The target is a BLUF domain-containing protein from Sphingomonas, a member of a family known for sensing blue light. The binding site spans a helix near its C-terminus, the neighboring strands and the tail of the chain.

Target sequence: MLRICYTSQATDAGNPGQLLAITEASWELNRLAGITGLLLFDGRRFLQALEGPDAAVADCYGRIARDERHFDIRVIFNTAIARREFGDWSMRRRLLDQTRREAFRQTVMGDVAGVSDMHLRAFFVGFAALGEQ

The starting design is a helical minibinder of 93 residues: MSEFIKELKELAEEVHDDPFEIFIRSAAAFFEEVEEEAKNGNITEEEFVDYYSEFIDIFKRMVSQNPDRYDEYAERFLRLLFRLREELLKEFQ

The predicted pose of the binder on its target:
Amino acid sequence: MLRICYTSQATDAGNPGQLLAITEASWELNRLAGITGLLLFDGRRFLQALEGPDAAVADCYGRIARDERHFDIRVIFNTAIARREFGDWSMRRRLLDQTRREAFRQTVMGDVAGVSDMHLRAFFVGFAALGEQ
Amino acid sequence: MSEFIKELKELAEEVHDDPFEIFIRSAAAFFEEVEEEAKNGNITEEEFVDYYSEFIDIFKRMVSQNPDRYDEYAERFLRLLFRLREELLKEFQ
């Protein structure tokens, strides 16, 4: 199995429908292909982990990398894995409500509490802390 | 140790590069967790060194994909990570 984790920036940060459009375009394909993971969006930036069969994850990432609705894509992990970290659900999605930043942070910490990979956990916790003073 | 983590968070507030801020914030989260796990006896010195080296490798791969973005903030970040490493290694003695 393969895990790919990447960050990116939304092309139209002010468009509230952009996350929905991106996730709906891929969610059915991901479900059928056995892809699991976690997607965070803070109104401007994305962080996503994709886990599953090697070819399925690579194909999914290829579509993501070509999607013009985001840019400045950086791969954090591209790693062969023996076990999933997010296998209990399909693609879970978390959107930041700017008026409830602490609730978002606590939700993300809960989502990754069972993650055994310390680096993977740290990147999701770090993303949830973006823009803190 | 918390002094250097505070400096990481201050650096994160100064940068305006979204991928780089993610790396800085992730490093702060990593070292906060490692410090707590070390205090509880849940992580060995060898485990810490391996995790630190892997984090550095991840950052270096990101920089190598976009070498023009490497600047004085990247050097400050790496210096802070090295100081955090050295400080935490003392905790395992």
């Amino acid at each position: 199995m393969l895990r790919i984790c990447y960050t990116s920036q939304a092309t139209d940060a002010g468009n509230p429908g952009q996350l929905l459009a991106i996730t709906e375009a891929s969610w059915e394909l991901n479900r059928l292909a056995g892809i699991t993971g976690l997607l965070l969006f803070d109104g401007r930036r994305f962080l996503q982990a994709l886990e599953g069969p090697d070819a399925a994850v690579a194909d999914c990432y290829g579509r993501i990398a070509r999607d013009e609705r985001h840019f400045d894509i950086r791969v954090i992990f591209n790693t062969a894995i023996a076990r999933r970290e997010f296998g209990d659900w399909s693609m879970r999605r978390r959107l930041l409500d700017q008026t409830r930043r602490e609730a978002f942070r606590q939700t993300v910490m809960g989502d990754v509490a069972g993650v055994s990979d310390m680096h993977l956990r740290a990147f999701f916790v770090g993303f949830a802390a973006l823009g803190e003073q | 140790m918390s002094e250097f983590i505070k400096e990481l968070k201050e650096l994160a507030e100064e940068v305006h590069d979204d991928p780089f801020e993610i790396f800085i914030r992730s490093a702060a989260a990593f070292f906060e967790e490692v410090e707590e796990e070390a205090k509880n006896g849940n992580i060995t010195e060898e485990e810490f060194v391996d995790y630190y080296s892997e984090f550095i490798d991840i950052f270096k791969r990101m920089v190598s994909q976009n070498p023009d973005r490497y600047d004085e903030y990247a050097e400050r970040f790496l210096r802070l990570l090295f100081r955090l490493r050295e400080e935490l290694l003392k905790e395992f003695q």

Every structure here is computed rather than measured, as is every verdict on whether binding rises, falls or holds. Each variant is built on the incumbent, the best design so far, and its substitutions carry forward only if it does better. Residues belong to the binder unless marked as the target's.

## Variant 1: I22Q/R25L

In helix 2, I22 nestles against target T7, F123, F127 and L130, while R25 hydrogen-bonds to the backbone of target A129 and E132. I22Q/R25L is predicted to render the binder far less potent. Q22 keeps only target F127 and L130, and L25 makes neither hydrogen bond. A polar group in a greasy patch and the lost bonds could both be costly.

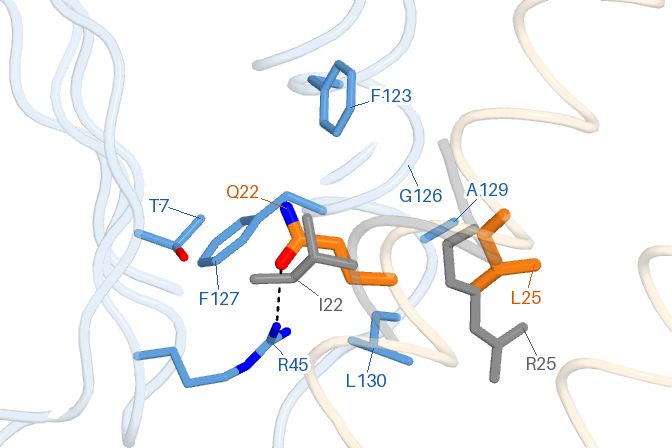
I22Q/R25L near target F123, F127, A129 and L130, with old side chains gray, new ones orange and target residues blue. Each close-up shows one of several predicted models, with close polar atoms joined by dashes; a bond that most other predictions lack is treated as absent in the text.

## Variant 2: E13D

E13, in helix 1, rests against target Q133. Modelled binding after E13D is on par with the incumbent's. The shorter acid still reaches that glutamine, and although E21 and R25 lose hydrogen bonds to the target backbone, Y70 gains one to target R74.

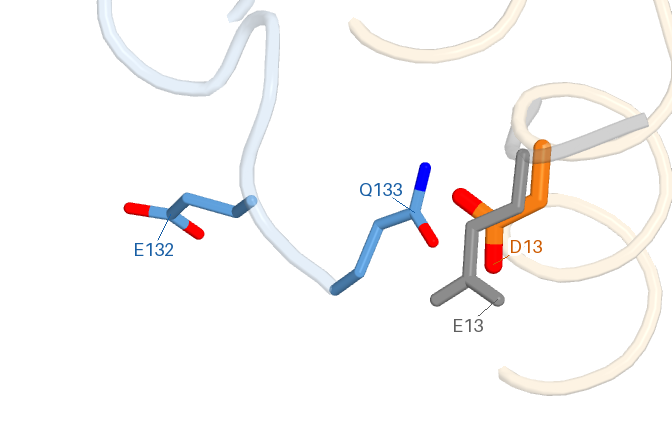
E13D beside target E132 and Q133.

## Variant 3: S26N

S26, in helix 2, sits against target F123. After S26N, predicted affinity is far lower. The binder cannot be placed reliably, so there are no new contacts to read. A larger polar group may be hard to bury beside the aromatic ring.

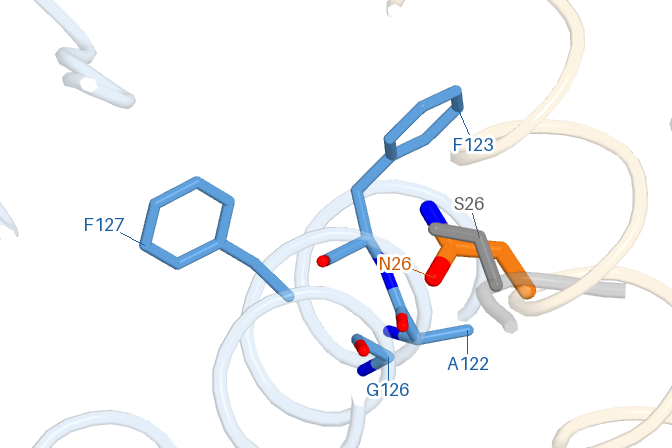
S26N with target A122, F123, G126 and F127.

## Variant 4: F23Q

F23, also in helix 2, contacts target I76 and F123. F23Q is expected to leave the binder much less potent than the incumbent. Q23 keeps target F123 but loses target I76, and P19 parts from target R74. An amide is probably a poor replacement for a ring on this hydrophobic surface.

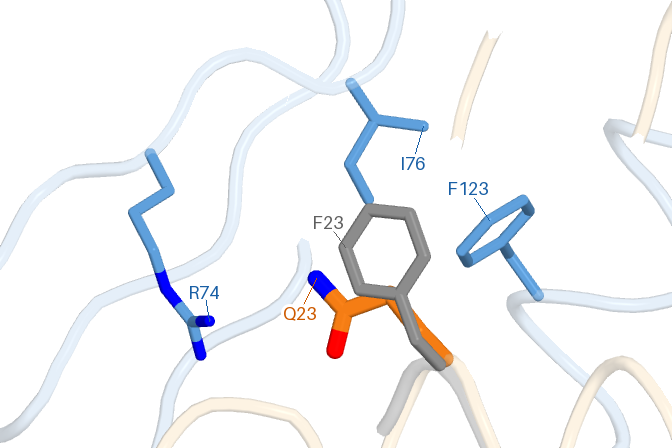
F23Q with target R74, I76 and F123.

## Variant 5: S26A/E33D

S26 touches target F123, and farther along helix 2, E33 touches target M118 and forms a salt bridge with target R121. Our model suggests that S26A/E33D enhances recognition of the target, making this the new incumbent.

A26 still meets the ring, D33 keeps the salt bridge but leaves the methionine, and A29 now contacts target A122. Removing a hydroxyl from a nonpolar contact may help, though neither substitution is tested alone.

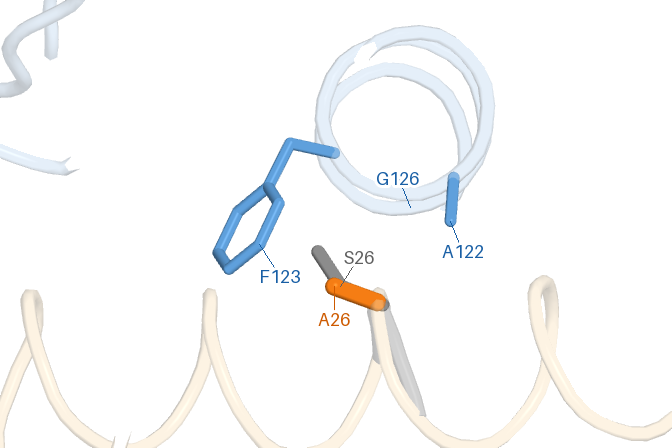
S26A with target A122, F123 and G126.

## Variant 6: I22L

I22 occupies the patch formed by target T7, F123, F127 and L130. Computed binding after I22L is better than the incumbent's, so it carries forward with S26A/E33D. L22 touches the same residues, and R25 adds contact with target E132. Leucine branches farther from the backbone and favors helices more than isoleucine does, which may improve the fit while keeping it hydrophobic.

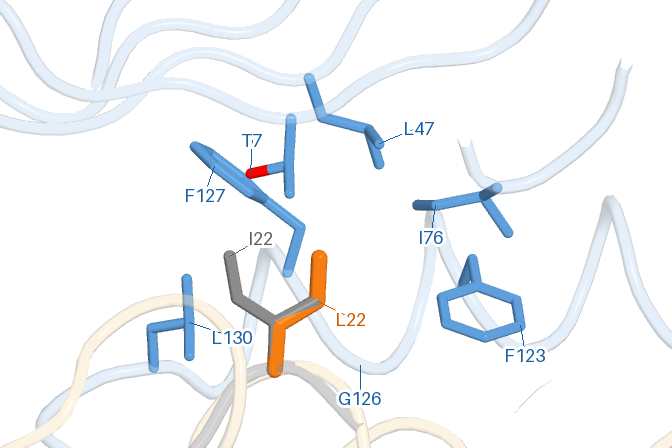
I22L among target T7, F123, F127 and L130.

## Variant 7: N66Q

N66, in a loop, hydrogen-bonds to target R74. After N66Q, predicted affinity is about the same. Q66 keeps the bond and also leans on the arginine, so either amide length seems to serve.

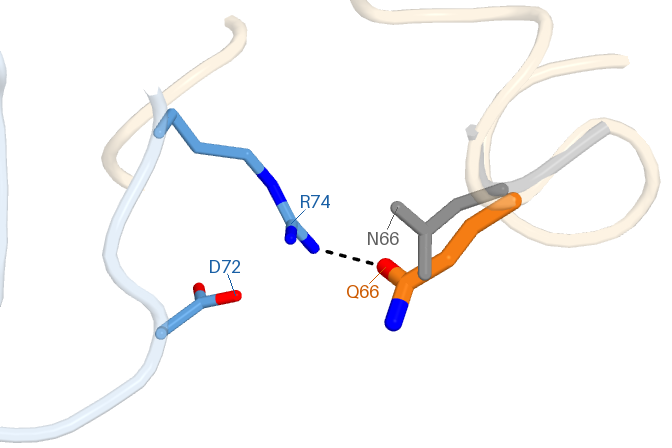
N66Q near target D72 and R74.

## Variant 8: E54N

E54, in helix 3, lies against target H119. E54N is expected to leave the binder about as potent as the incumbent. N54 holds the same contact, suggesting that the negative charge is dispensable.

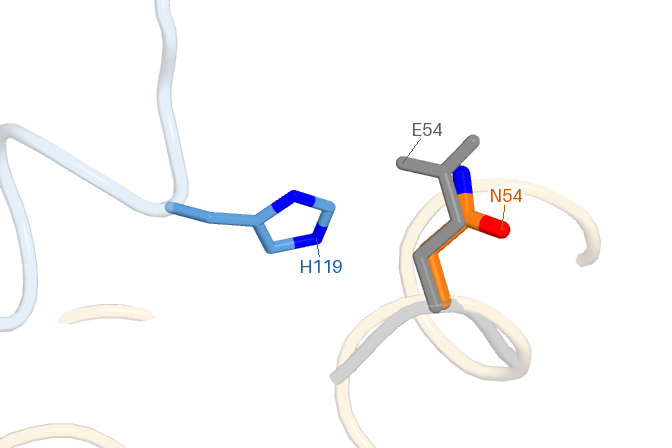
E54N beside target H119.

## Variant 9: M62F/Y70L

In the incumbent, M62 of helix 3 has no consistent partner on the target, and Y70 of helix 4 only grazes target R74. Our model suggests that M62F/Y70L has little effect on recognition. F62 now meets that arginine, while L70 makes no lasting contact. Elsewhere, new contacts with target M118 may offset losses such as E21's salt bridge to target R45.

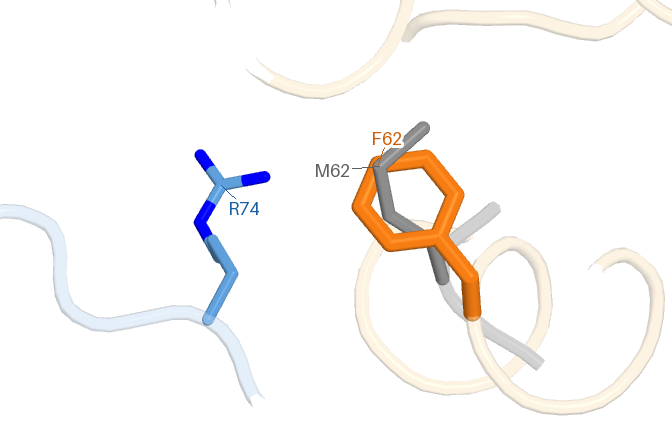
M62F beside target R74.

## Variant 10: E13K/R85H

E13 touches target Q133, whereas R85, in helix 4, has no regular contact with the target. E13K/R85H renders the binder far less potent in the prediction. K13 still meets the glutamine, and H85 stays off the interface. However, D18 loses its contacts with target Q9 and R45 and its salt bridge to target R44, which pairs with D17 instead. The binder may have shifted, but this variant cannot say which substitution is responsible.

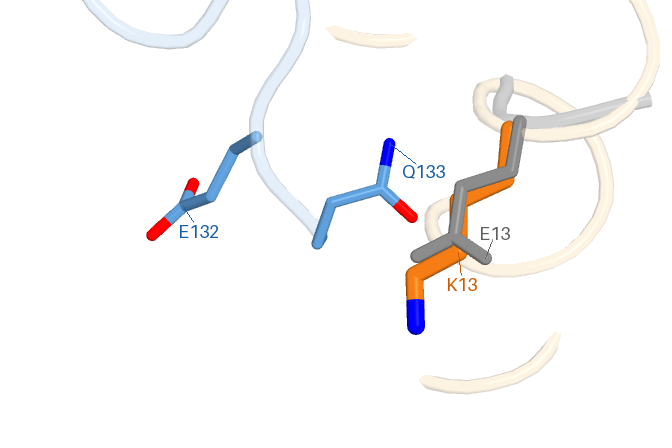
E13K near target E132 and Q133.

## Variant 11: I43L/N66Q

Both positions lie in loops, with I43 brushing target M118 and N66 hydrogen-bonding to target R74. Modelled binding after I43L/N66Q roughly matches the incumbent's. L43 has no stable contact, and Q66 again bonds to and rests on the arginine. The light touch at position 43 apparently matters little.

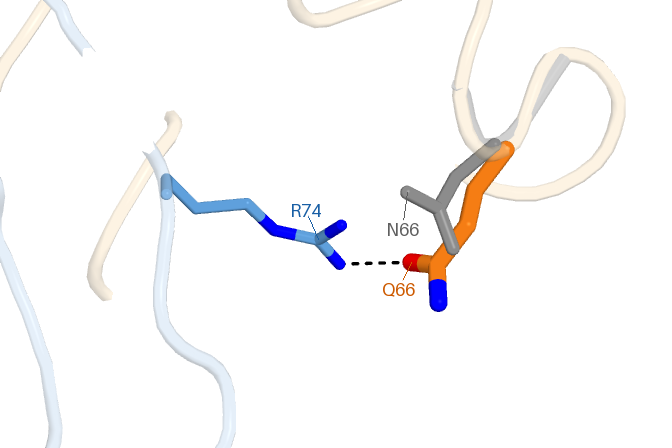
N66Q beside target R74.

## Variant 12: S53R

S53, in helix 3, does not engage the target. After S53R, computed affinity is essentially unchanged. R53 finds no partner there either, which probably explains why the added bulk and charge are tolerated.

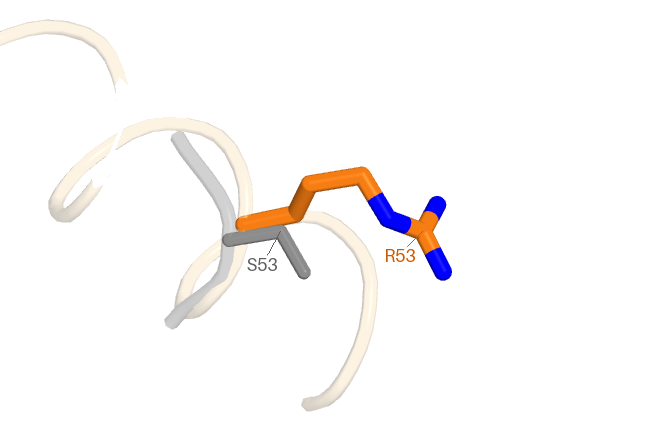
S53R, with no target residue close enough to draw.

## Variant 13: R69Q

R69, in helix 4, forms a salt bridge with target D72 but also sits near the positive charge of target R74. With R69Q, expected potency stays level with the incumbent's. Q69 merely skims target R74. Losing an attraction and a repulsion together may come out even.

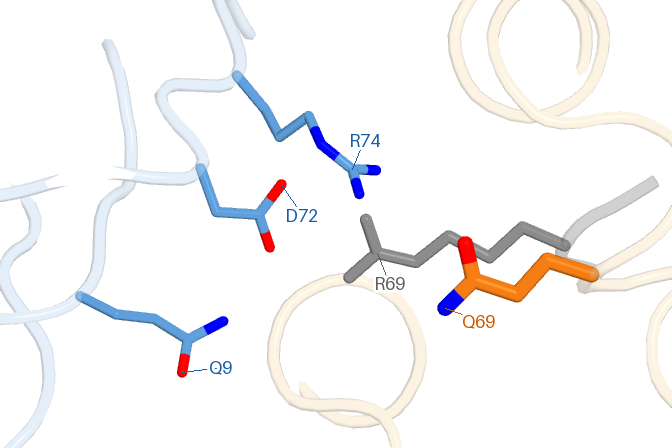
R69Q with target Q9, D72 and R74.

## Variant 14: I43V/I58T

I43 lightly touches target M118, and I58, in helix 3, contacts target F77 and H119. Our model suggests that I43V/I58T leaves recognition much as it was. V43 settles against the methionine, and T58 switches to target I76. Contacts are lost around target H119 and gained around target M118, plausibly an even trade.

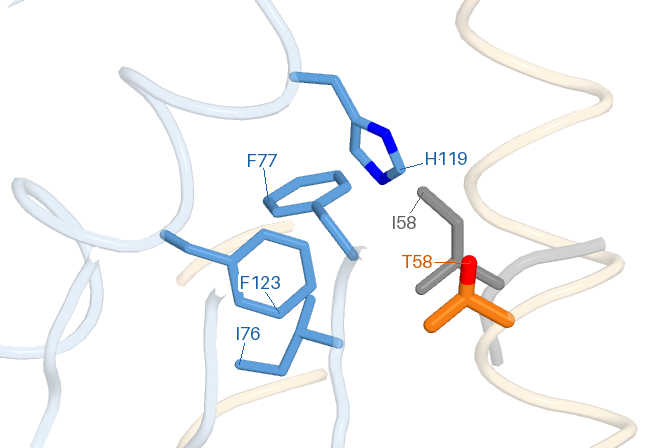
I58T with target I76, F77, H119 and F123.

## Variant 15: R25T/F55L

R25 hydrogen-bonds to the backbone of target A129 and E132, while F55, in helix 3, touches target H119 and F123. R25T/F55L is predicted to make the binder less potent. T25 bonds to the backbone of target G126 instead, L55 loses target F123, and E21 loses its bond to target G131. A looser hold on the tail, reduced aromatic contact or both could account for the drop.

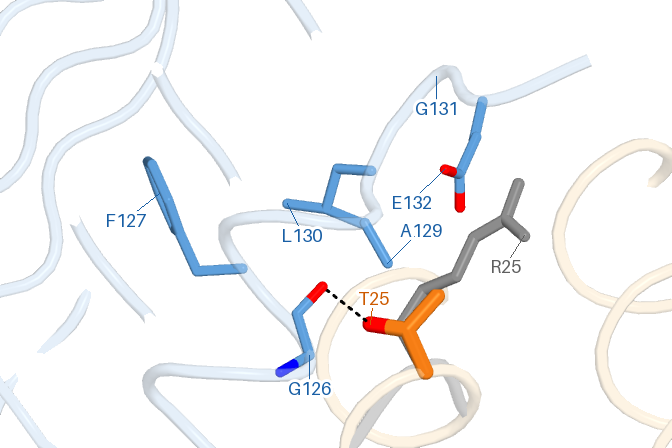
R25T with target G126, A129, L130 and E132.

## Variant 16: V34I

V34, in helix 2, touches target M118. Computed binding after V34I is comparable to the incumbent's. I34 has the same partner, so the extra carbon seems to add little.

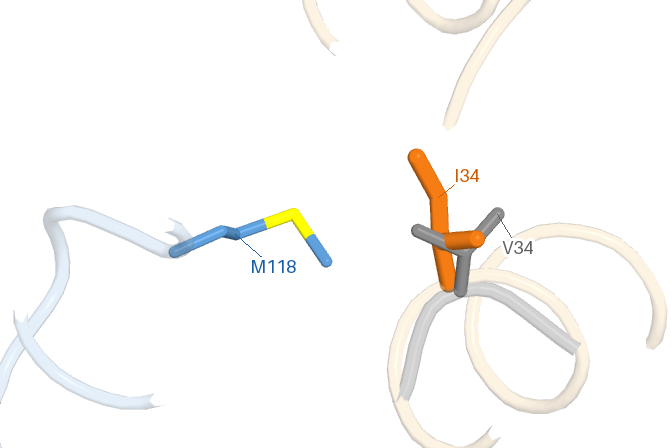
V34I beside target M118.

## Variant 17: R25K

R25 lies along target G126, A129 and E132, bonding to the backbone of the latter two. After R25K, predicted affinity is lower. K25 keeps the charge and those bonds, and its side chain rests on target L130 rather than E132, so the contacts offer no clear explanation. Arginine's broad, flat guanidinium group may simply hold backbone carbonyls better.

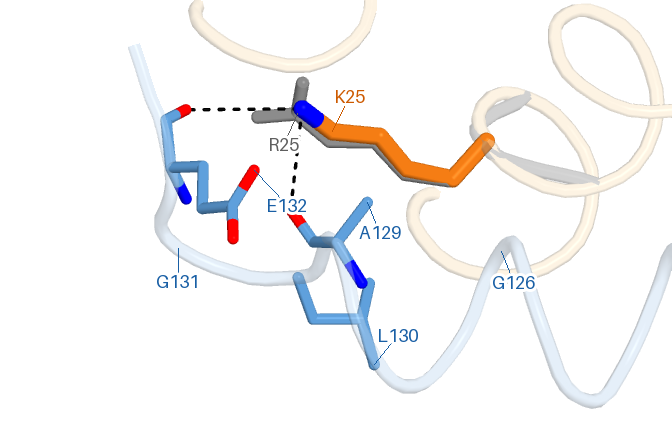
R25K with target G126, A129, L130 and E132.

## Variant 18: A26W

A26 presents its methyl group to target F123. A26W is expected to make the binder less potent than the incumbent. W26 reaches target I76, F77, H119, A122 and F123 and hydrogen-bonds to the histidine. Yet F23 loses target F123, D18 loses target Q9, and E21's salt bridge to target R45 breaks. The bulky ring probably wins its contacts by displacing others.

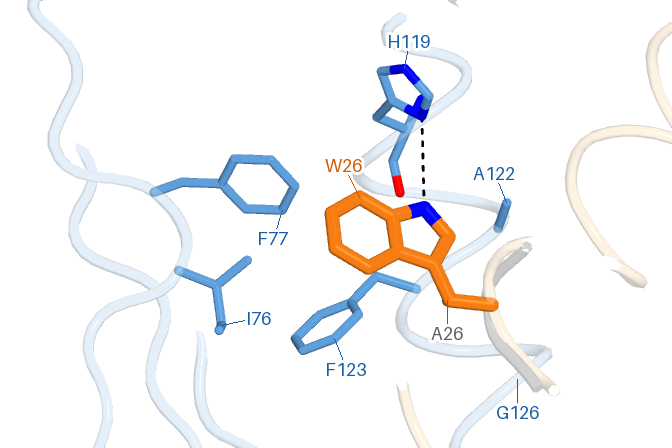
A26W among target I76, F77, H119, A122 and F123.

## Variant 19: E13K

E13, resting on target Q133, now has its charge reversed with no accompanying change. Our model suggests that E13K does not appreciably affect recognition. K13 keeps the contact. The large drop with E13K/R85H therefore points to R85H or to the combination, for reasons that contacts at position 85 do not reveal.

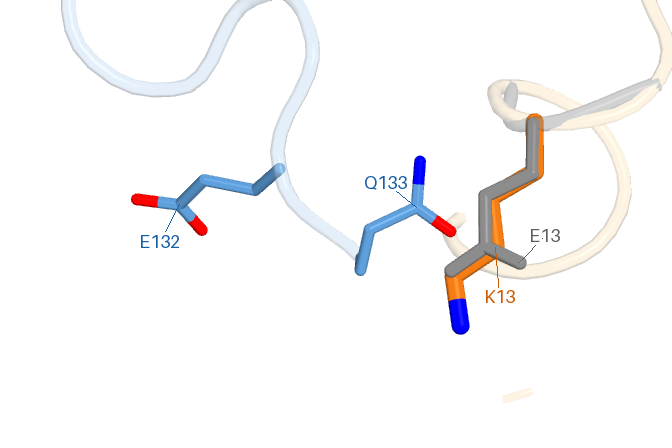
E13K beside target E132 and Q133.

## The resulting design

The best design overall carries I22L/S26A/E33D. It is predicted to bind far better than the starting design, and its interface is modelled with confidence.

Final sequence: MSEFIKELKELAEEVHDDPFELFIRAAAAFFEDVEEEAKNGNITEEEFVDYYSEFIDIFKRMVSQNPDRYDEYAERFLRLLFRLREELLKEFQ

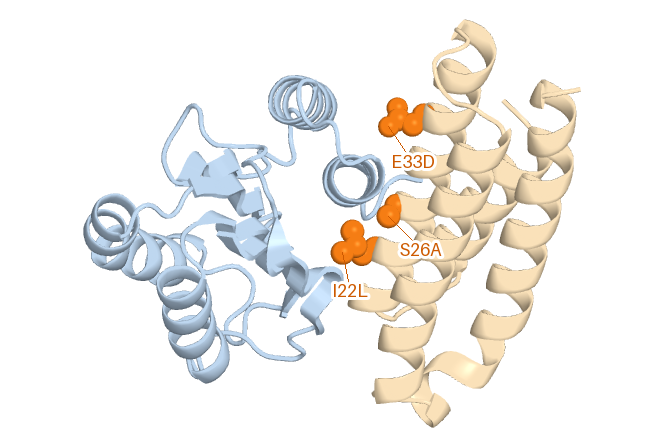
The whole final complex, with the target pale blue, the binder pale orange and side chains that differ from the start as orange spheres.

## What this target wants

The predictions favor a binder whose helix 2 lays nonpolar side chains around target F123: leucine at 22, phenylalanine at 23 and a small residue at 26, where alanine does best, albeit introduced alongside D33. They also favor arginine at 25 to hold the backbone of target A129 and E132. Around this core, the best design keeps acids at 18, 21 and 33 facing target arginines, and aromatics at 51 and 55 against target H119, though none is tested alone.

Positions 13, 34, 53, 54, 66 and 69 accept the single substitutions tried with little predicted effect. The changes to avoid are polar amides in the hydrophobic core, bulk at 26 and replacement of R25, even by lysine, while R85H and F55L remain suspect.